Side-chain swaps in a minibinder against a Bifidobacteriaceae endonuclease

Target endonuclease, possibly one domain of it: MIAGIGCDVVNVADFAQQMQDGNGWRSLFSTRELRQCAMRANAKNDSQAIHIAARWAGKEAVIKAWCEAMSTLGLQYPYTLDNTPWASIEILDDSHGCPSVLLSEDVNQKLLESLHAPEATNPQEFASVNRVDGIYGVDGVNRPNWHVSLSHDGLVQNSSAIALAFVVLELREF

Starting minibinder, 71 residues: MAKLYYSGSQFVLEMEKDGKEYEFWYDAEDDLWSVVIDDEDIDINDVKKKPEYRKVFKEAEKILKEKIKKR

In silico complex, binder last:
């Protein structure tokens, strides 16, 4: 079942300017995200800013898909703009070189809680259910599955470059 | 202390041991490991051969196998 869809577009020249204005942007990404962006830029002989912008678009698209799912369920998205753990919402190439979404254990826990909050009346009881059968969840519980596609086009030097991400949050039933 | 990141069949286990930072990447569908140590990609076969890396890798395998065995 598709629970939510998110899309985001980033102007790469504007993003690159923000990166040059200071180092605050680094906290939005994990060390391994930045490492992969550098490797991609070197392999393609292009700008790291394009690859970082694409991952930023991916993170924003993840939040949009999650927020849509919460809105459709009549539930509340668990973070605010100020406390969203951006570095723990990773857009990384998998073992096949395809973009994927990786969430920290804490963010995964928040995702599962947000998707099942109406059925939990005791936070401690809810936490026990989510940890009983490990990372993949419990039989009879909806399992979140993320899909992401990234694209970019244009030239950074003339402000025509854009990066795009498209994200689907799928809930798989057992 | 180990930190785990995951989605679907993709896992990343982040560990610190003896002043080194390890990232163990595991794809459960392909049974494929890769390793980054202090931001350098290290051949998984070299990791299995060197005593200091092998010990940390065995710990990482144990942690992930316990997390996955409920599948």
């Amino acid at each position: 079942m598709i629970a939510g869809i998110g899309c985001d577009v980033v102007n790469v020249a504007d993003f690159a300017q923000q990166m040059q204005d200071g180092n605050g942007w680094r906290s939005l990404f994990s060390t391994r995200e930045l490492r992969q962006c550098a490797m991609r830029a070197n392999a393609k002989n292009d700008s790291q800013a394009i690859h970082i912008a694409a991952r930023w678009a991916g993170k924003e698209a993840v939040i949009k898909a999650w927020c849509e799912a919460m809105s459709t369920l009549g539930l509340q998205y668990p973070y605010t703009l100020d406390n969203t753990p951006w570095a723990s919402i990773e857009i990384l190439d998998d073992s096949h070189g395809c973009p994927s979404v990786l969430l920290s254990e804490d963010v995964n826990q928040k995702l599962l809680e947000s998707l099942h909050a109406p059925e939990a009346t005791n936070p401690q009881e809810f936490a026990s259910v989510n940890r009983v059968d490990g990372i993949y969840g419990v039989d009879g519980v909806n399992r979140p599955n993320w899909h992401v596609s990234l694209s970019h086009d244009g030239l950074v030097q003339n402000s025509s470059a854009i990066a795009l991400a498209f994200v689907v949050l799928e809930l798989r039933e057992f | 202390m180990a930190k785990l990141y995951y989605s679907g069949s993709q896992f990343v286990l982040e560990m610190e041991k003896d002043g080194k930072e390890y990232e163990f990447w595991y794809d459960a569908e392909d049974d494929l490991w890769s390793v980054v140590i202090d931001d350098e990609d290290i051949d998984i076969n070299d990791v299995k051969k060197k005593p200091e890396y092998r010990k940390v890798f065995k710990e990482a395998e144990k942690i992930l196998k316990e997390k996955i065995k409920k599948r």

The site on the target includes a strand running from V101 to S104, with E105 and N108 in the helix that follows. Around it lie the basic helix residues R32 and R35, the stretch from A87 to H96, and the strand from R143 to W146.

All structures and binding effects described here are computed, not measured. Each step makes swaps in the baseline, the best binder so far, and swaps carry forward only when their variant becomes the new baseline.

1. Is the L4->Y/E23->D variant better, worse or the same as the baseline for binding the target? Prediction: Worse, so the starting design stays. The binder gains an aromatic ring in its first strand, and an acidic side chain in its third gets shorter. Neither design can be placed reliably on the target, so contacts cannot explain the difference.

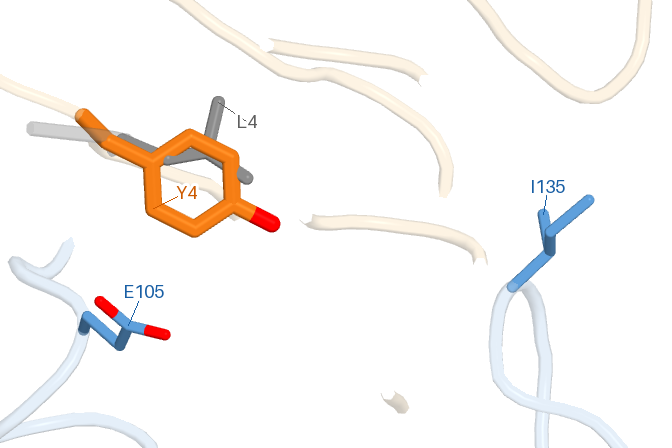
The L4->Y swap is shown with target E105 and I135, with the old side chain in gray, the new one in orange and target residues in blue. Only one of the repeated predictions is pictured each time, with dashes for its possible hydrogen bonds; a bond that most other predictions lack is treated as absent in the text.

2. Does L4->H/G8->N/W25->Y disrupt the binder's association with the target? Prediction: Yes, association is disrupted, and the swaps are dropped. They put a more polar residue in the binder's first strand, an amide in the following loop and a smaller ring in the third strand. There is still no dependable binding mode, and no single swap can be blamed.

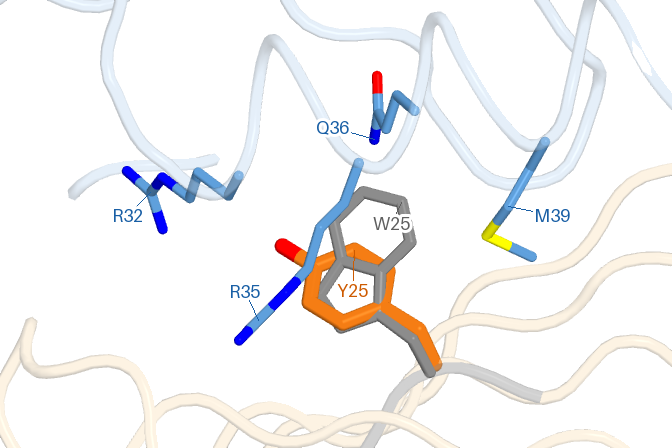
W25->Y appears with target R32, R35, Q36 and M39, with the old binder laid onto the new pose.

3. Is A2->M/G8->N likely to be harmful to binding? Prediction: No, likely very beneficial, and this becomes the baseline. The binder now settles into a defined position. Its loop residue N8 rests against target N145 and hydrogen-bonds to that residue and to the backbone of W146, as suits an amide that can both donate and accept. Binder M2, in the first strand, makes no lasting contact. N8 therefore seems the likelier contributor, although it does not rescue the variant in step 2.

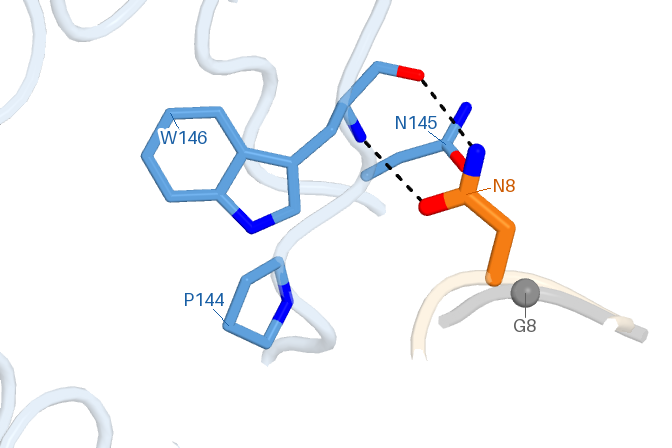
G8->N is shown with target P144, N145 and W146.

4. Does Y5->F/E29->R bind better, worse or the same as the baseline? Prediction: Better, and both swaps carry forward. Binder E29, in a loop, has no stable partner, whereas R29 forms a salt bridge with target D94. In the first strand, F5 lacks the tyrosine hydroxyl but still lies against target R32, E90, L103 and S104, and adds S88. Binder Q10 and D27 gain contact with target L102 and S95 respectively, while binder S7 and N8 lose hydrogen bonds to the target backbone. The charge pairing plausibly helps, but its share cannot be separated from the ring's.

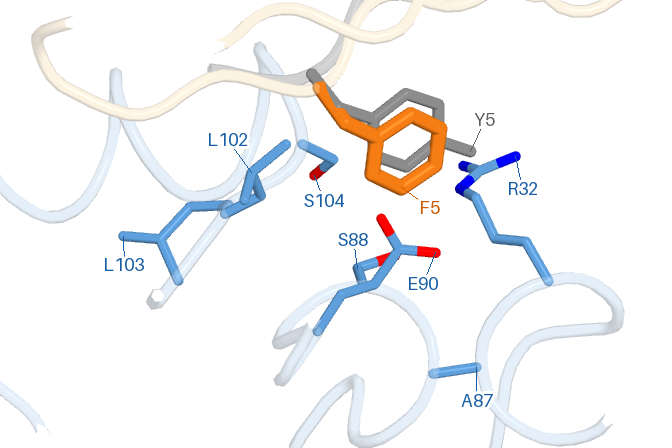
Y5->F is shown among target R32, S88, E90, L103 and S104.

5. Does S7->G/Q10->M/V36->F disrupt association with the target? Prediction: No, association is promoted, and all three join the baseline. Glycine at loop position 7 gives up most of serine's contact with target L102, while binder N8 regains its hydrogen bond to the backbone of target W146 and nestles against that residue. M10, in the second strand, meets target D94 and L102 as glutamine does, and F36, in the fourth, keeps valine's contact with target R35. Binder F5, Y6 and E14 lose packing against target S88, E105 and R32 respectively. A more pliable loop and a greasier partner for target L102 may outweigh those losses.

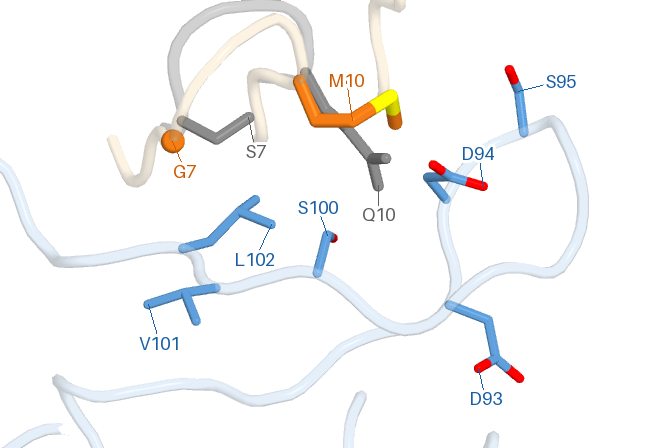
Q10->M and S7->G are shown with target D94, S95, V101 and L102.

6. Is E23->Y/F36->Y likely to harm binding? Prediction: Yes, likely harmful, so the baseline stands. Binder E23, in the third strand, forms salt bridges with target R32 and R35, whereas neutral Y23 only grazes R32. Binder Y36 also fails to keep phenylalanine's contact with target R35. Both swaps loosen the hold on these arginines, which probably accounts for the decline.

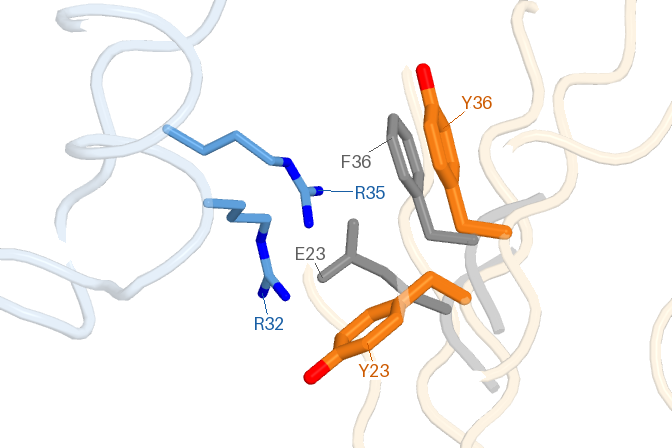
E23->Y and F36->Y are shown with target R32 and R35.

7. Is Y6->L/E23->D/W25->E better, worse or the same for binding? Prediction: Worse, and nothing is kept. In the first strand, L6 preserves the backbone pairing with target L103 but loses a hydrogen bond to N108. In the third, D23 retains the bridges to target R32 and R35, and E25 adds a bridge to R35 while giving up tryptophan's contact with target L92. Binder D27 also ends up near the like-charged target D94, and binder N8 loses its packing against target W146. Extra charge pairing apparently cannot offset the lost contacts and the repulsion.

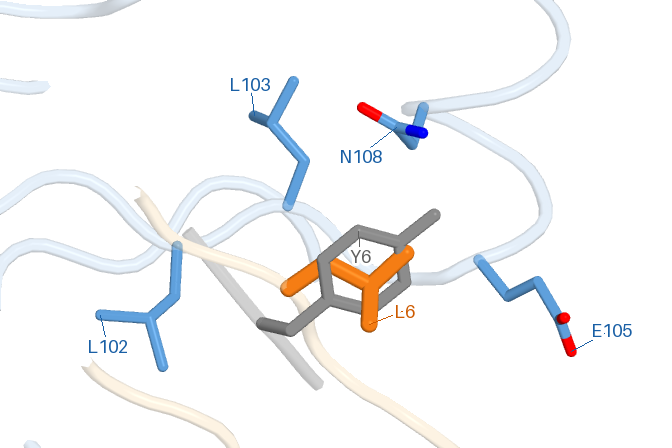
Y6->L is shown with target L102, L103, E105 and N108.

8. Does L4->M/V12->A/F36->L disrupt association? Prediction: Yes, severely, and the baseline is unchanged. In the baseline, L4 pairs its backbone with target E105, V12 in the second strand touches target R32 and L102, and F36 leans on target R35. The variant has no reliable placement. All three new residues are nonpolar, which suggests that size and shape matter at one or more of these positions.

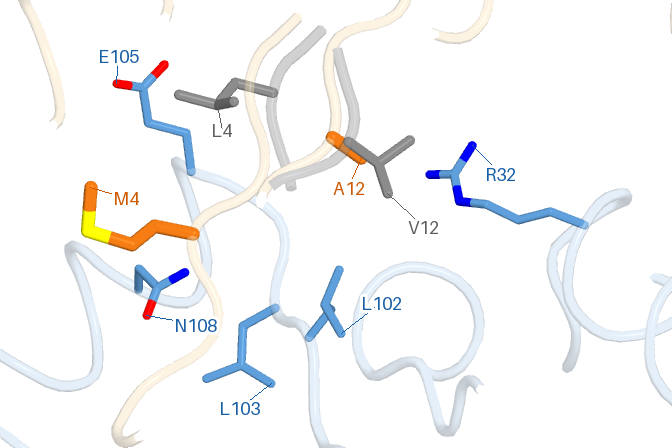
L4->M and V12->A appear with target R32, L102 and E105, with the variant laid onto the earlier design's pose.

9. Is E23->F/R71->Q likely to be harmful to binding? Prediction: Yes, likely harmful, and both swaps are discarded. At the binder's C-terminus, Q71 replaces a like-charge encounter with target R143 by a backbone hydrogen bond, which looks favorable. However, F23 cannot form salt bridges with target R32 and R35, and binder V12 loses contact with target L102. These losses seem to exceed any relief at the tail.

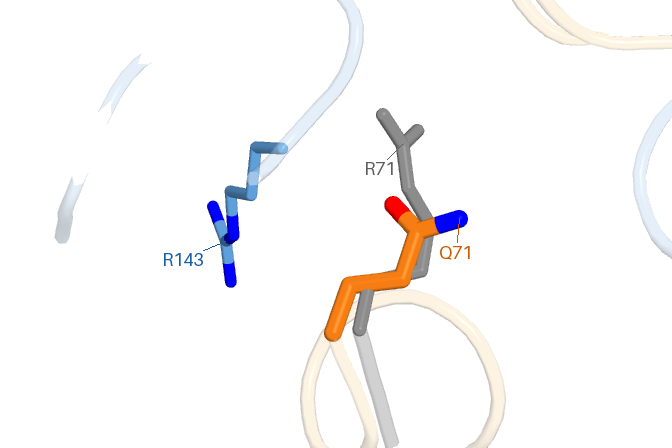
R71->Q is shown with target R143.

10. Is F5->K/F36->Y better, worse or the same as the baseline for binding? Prediction: Far worse, so the baseline remains. Lysine puts a flexible, charged chain where the binder's F5 ring lies across target R32, E90, L103 and S104, and no convincing complex is found. F36->Y also occurs in the milder decline of step 6, which points toward position 5 without proving it responsible.

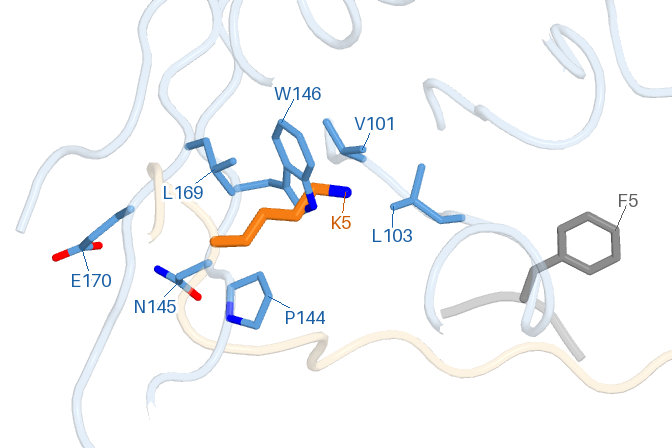
F5->K appears with target V101, L103, P144 and W146, with the variant laid onto the earlier design's pose.

11. Does E23->Q/L32->D disrupt association with the target? Prediction: No, association is about the same, and the baseline is retained. Binder Q23 trades the salt bridges for a hydrogen bond to target R32. In the fourth strand, binder D32 sits against target S95, which leucine only brushes, while binder D27 comes close to the like-charged target D94. A polar contact at position 23 may be enough, or the two swaps may offset each other.

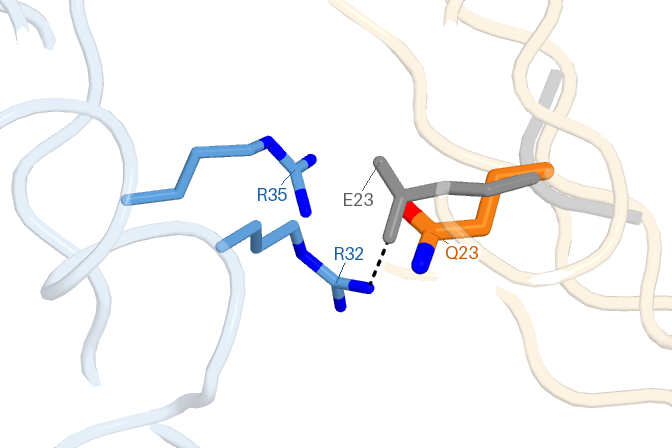
E23->Q is shown with target R32 and R35.

12. Is L4->K/Y6->D likely to harm binding? Prediction: Yes, likely very harmful, and neither swap is kept. Binder L4 and Y6 pair backbone to backbone with target E105 and L103, and they press against E105 and N108. With charges at both positions, the binder has no well-defined position on the target. Lysine and aspartate offer the same backbone groups, so the cause may be lost packing or a less stable first strand, as aspartate is poorly suited to strands.

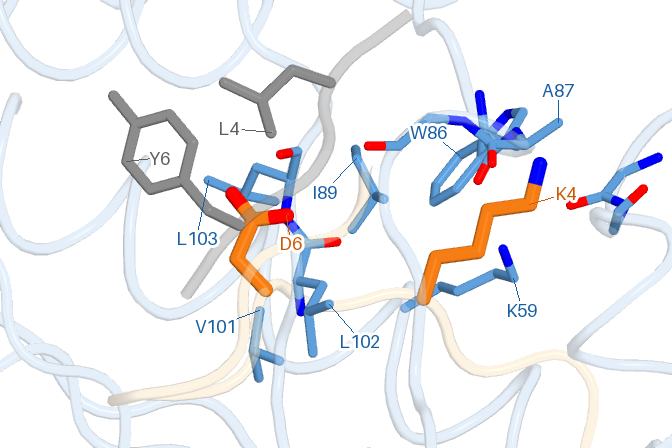
Y6->D and L4->K appear with target residues including K59, W86, V101 and L103, with the variant laid onto the earlier design's pose.

13. Does N8->K/E23->M bind better, worse or the same as the baseline? Prediction: Worse, and the variant is set aside. Binder K8 still touches target N145 but lacks asparagine's hydrogen bonds to N145 and W146. Binder M23 only skims target R32 and R35, and binder L4 and F36 lose packing against target E105 and R35 respectively. Each swap removes specific polar contacts, so either could contribute.

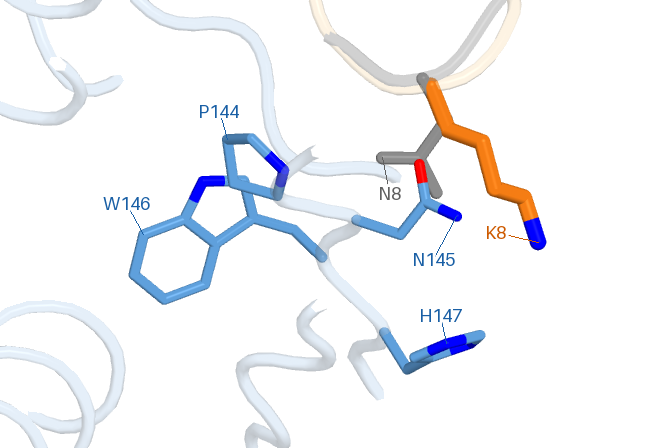
N8->K is shown with target P144, N145, W146 and H147.

14. Does L4->I/G7->N disrupt the binder's association with the target? Prediction: Yes, association is disrupted, and the baseline holds. Binder N7 lies against target V101 and W146 and hydrogen-bonds to their backbones, but its neighbor N8 loses its own hold on W146. Binder I4 keeps the backbone pairing with target E105 while losing the packing there. The adjacent asparagines may compete for one site, though the branched isoleucine could also be the cause.

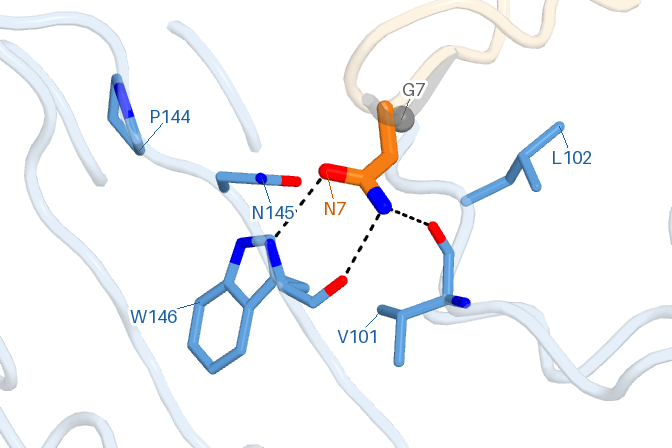
G7->N is shown with target V101, L102, N145 and W146.

15. Is F5->Y/E23->F likely to be harmful to binding? Prediction: Yes, likely harmful, and the swaps are dropped. Binder Y5 touches the same target residues as F5, namely R32, E90, L103 and S104. Binder F23 again forfeits the salt bridges and scarcely reaches target R32, making it the likelier cause.

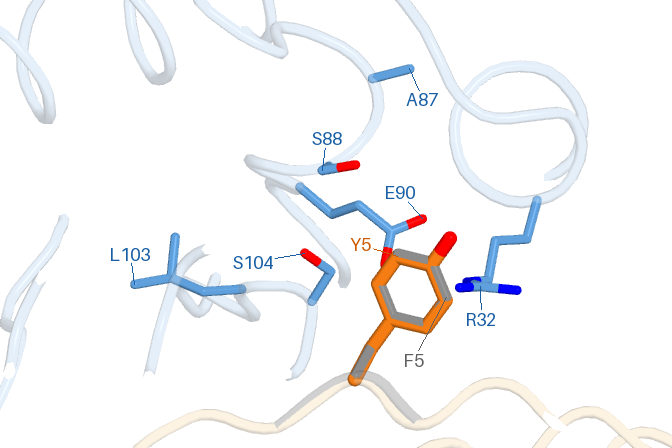
F5->Y is shown among target R32, E90, L103 and S104.

The best design overall is the one from step 5, carrying A2->M/Y5->F/S7->G/G8->N/Q10->M/E29->R/V36->F. It has a confidently modelled interface and is predicted to bind far better than the starting design.

Final sequence: MMKLFYGNSMFVLEMEKDGKEYEFWYDARDDLWSVFIDDEDIDINDVKKKPEYRKVFKEAEKILKEKIKKR

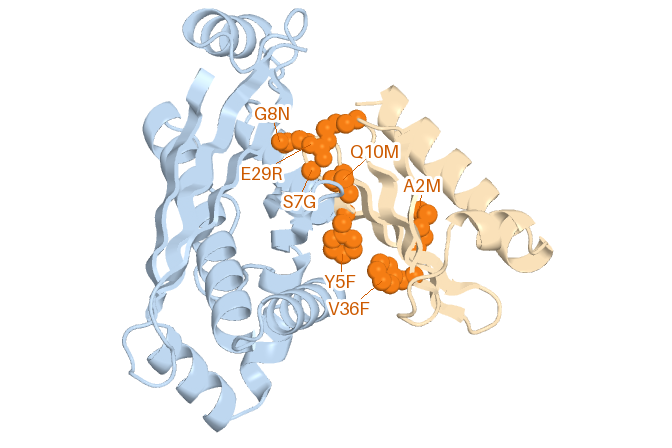
The whole final complex is shown with the target in pale blue, the binder in pale orange and the side chains that differ from the start as orange spheres.

Against this target, the predictions favor a first strand that pairs with the backbone of target L103 and E105, with leucine at binder position 4 and aromatic rings at 5 and 6. In the following loop they favor glycine at 7 beside asparagine at 8, whose amide reaches target N145 and W146. Binder M10 and V12 provide nonpolar contact with target L102, while the rings of binder W25 and F36 cover target L92, R32 and R35.

They also favor polar partners matched to the target's charges. Binder E14, E23 and D39 pair with the patch formed by target R32 and R35, and glutamine may be tolerated at 23. Binder R29 pairs with target D94, and binder K67 with target E105. Binder D27 and D30 hydrogen-bond to target S95 and H96.

Because the swaps come in groups, lessons about single positions remain inferences. With that caution, the predictions favor avoiding charges at binder positions 4 to 6, aromatic or nonpolar residues at 23, lysine at 8, a competing asparagine at 7, smaller side chains at 12 and 25, and tyrosine or leucine at 36.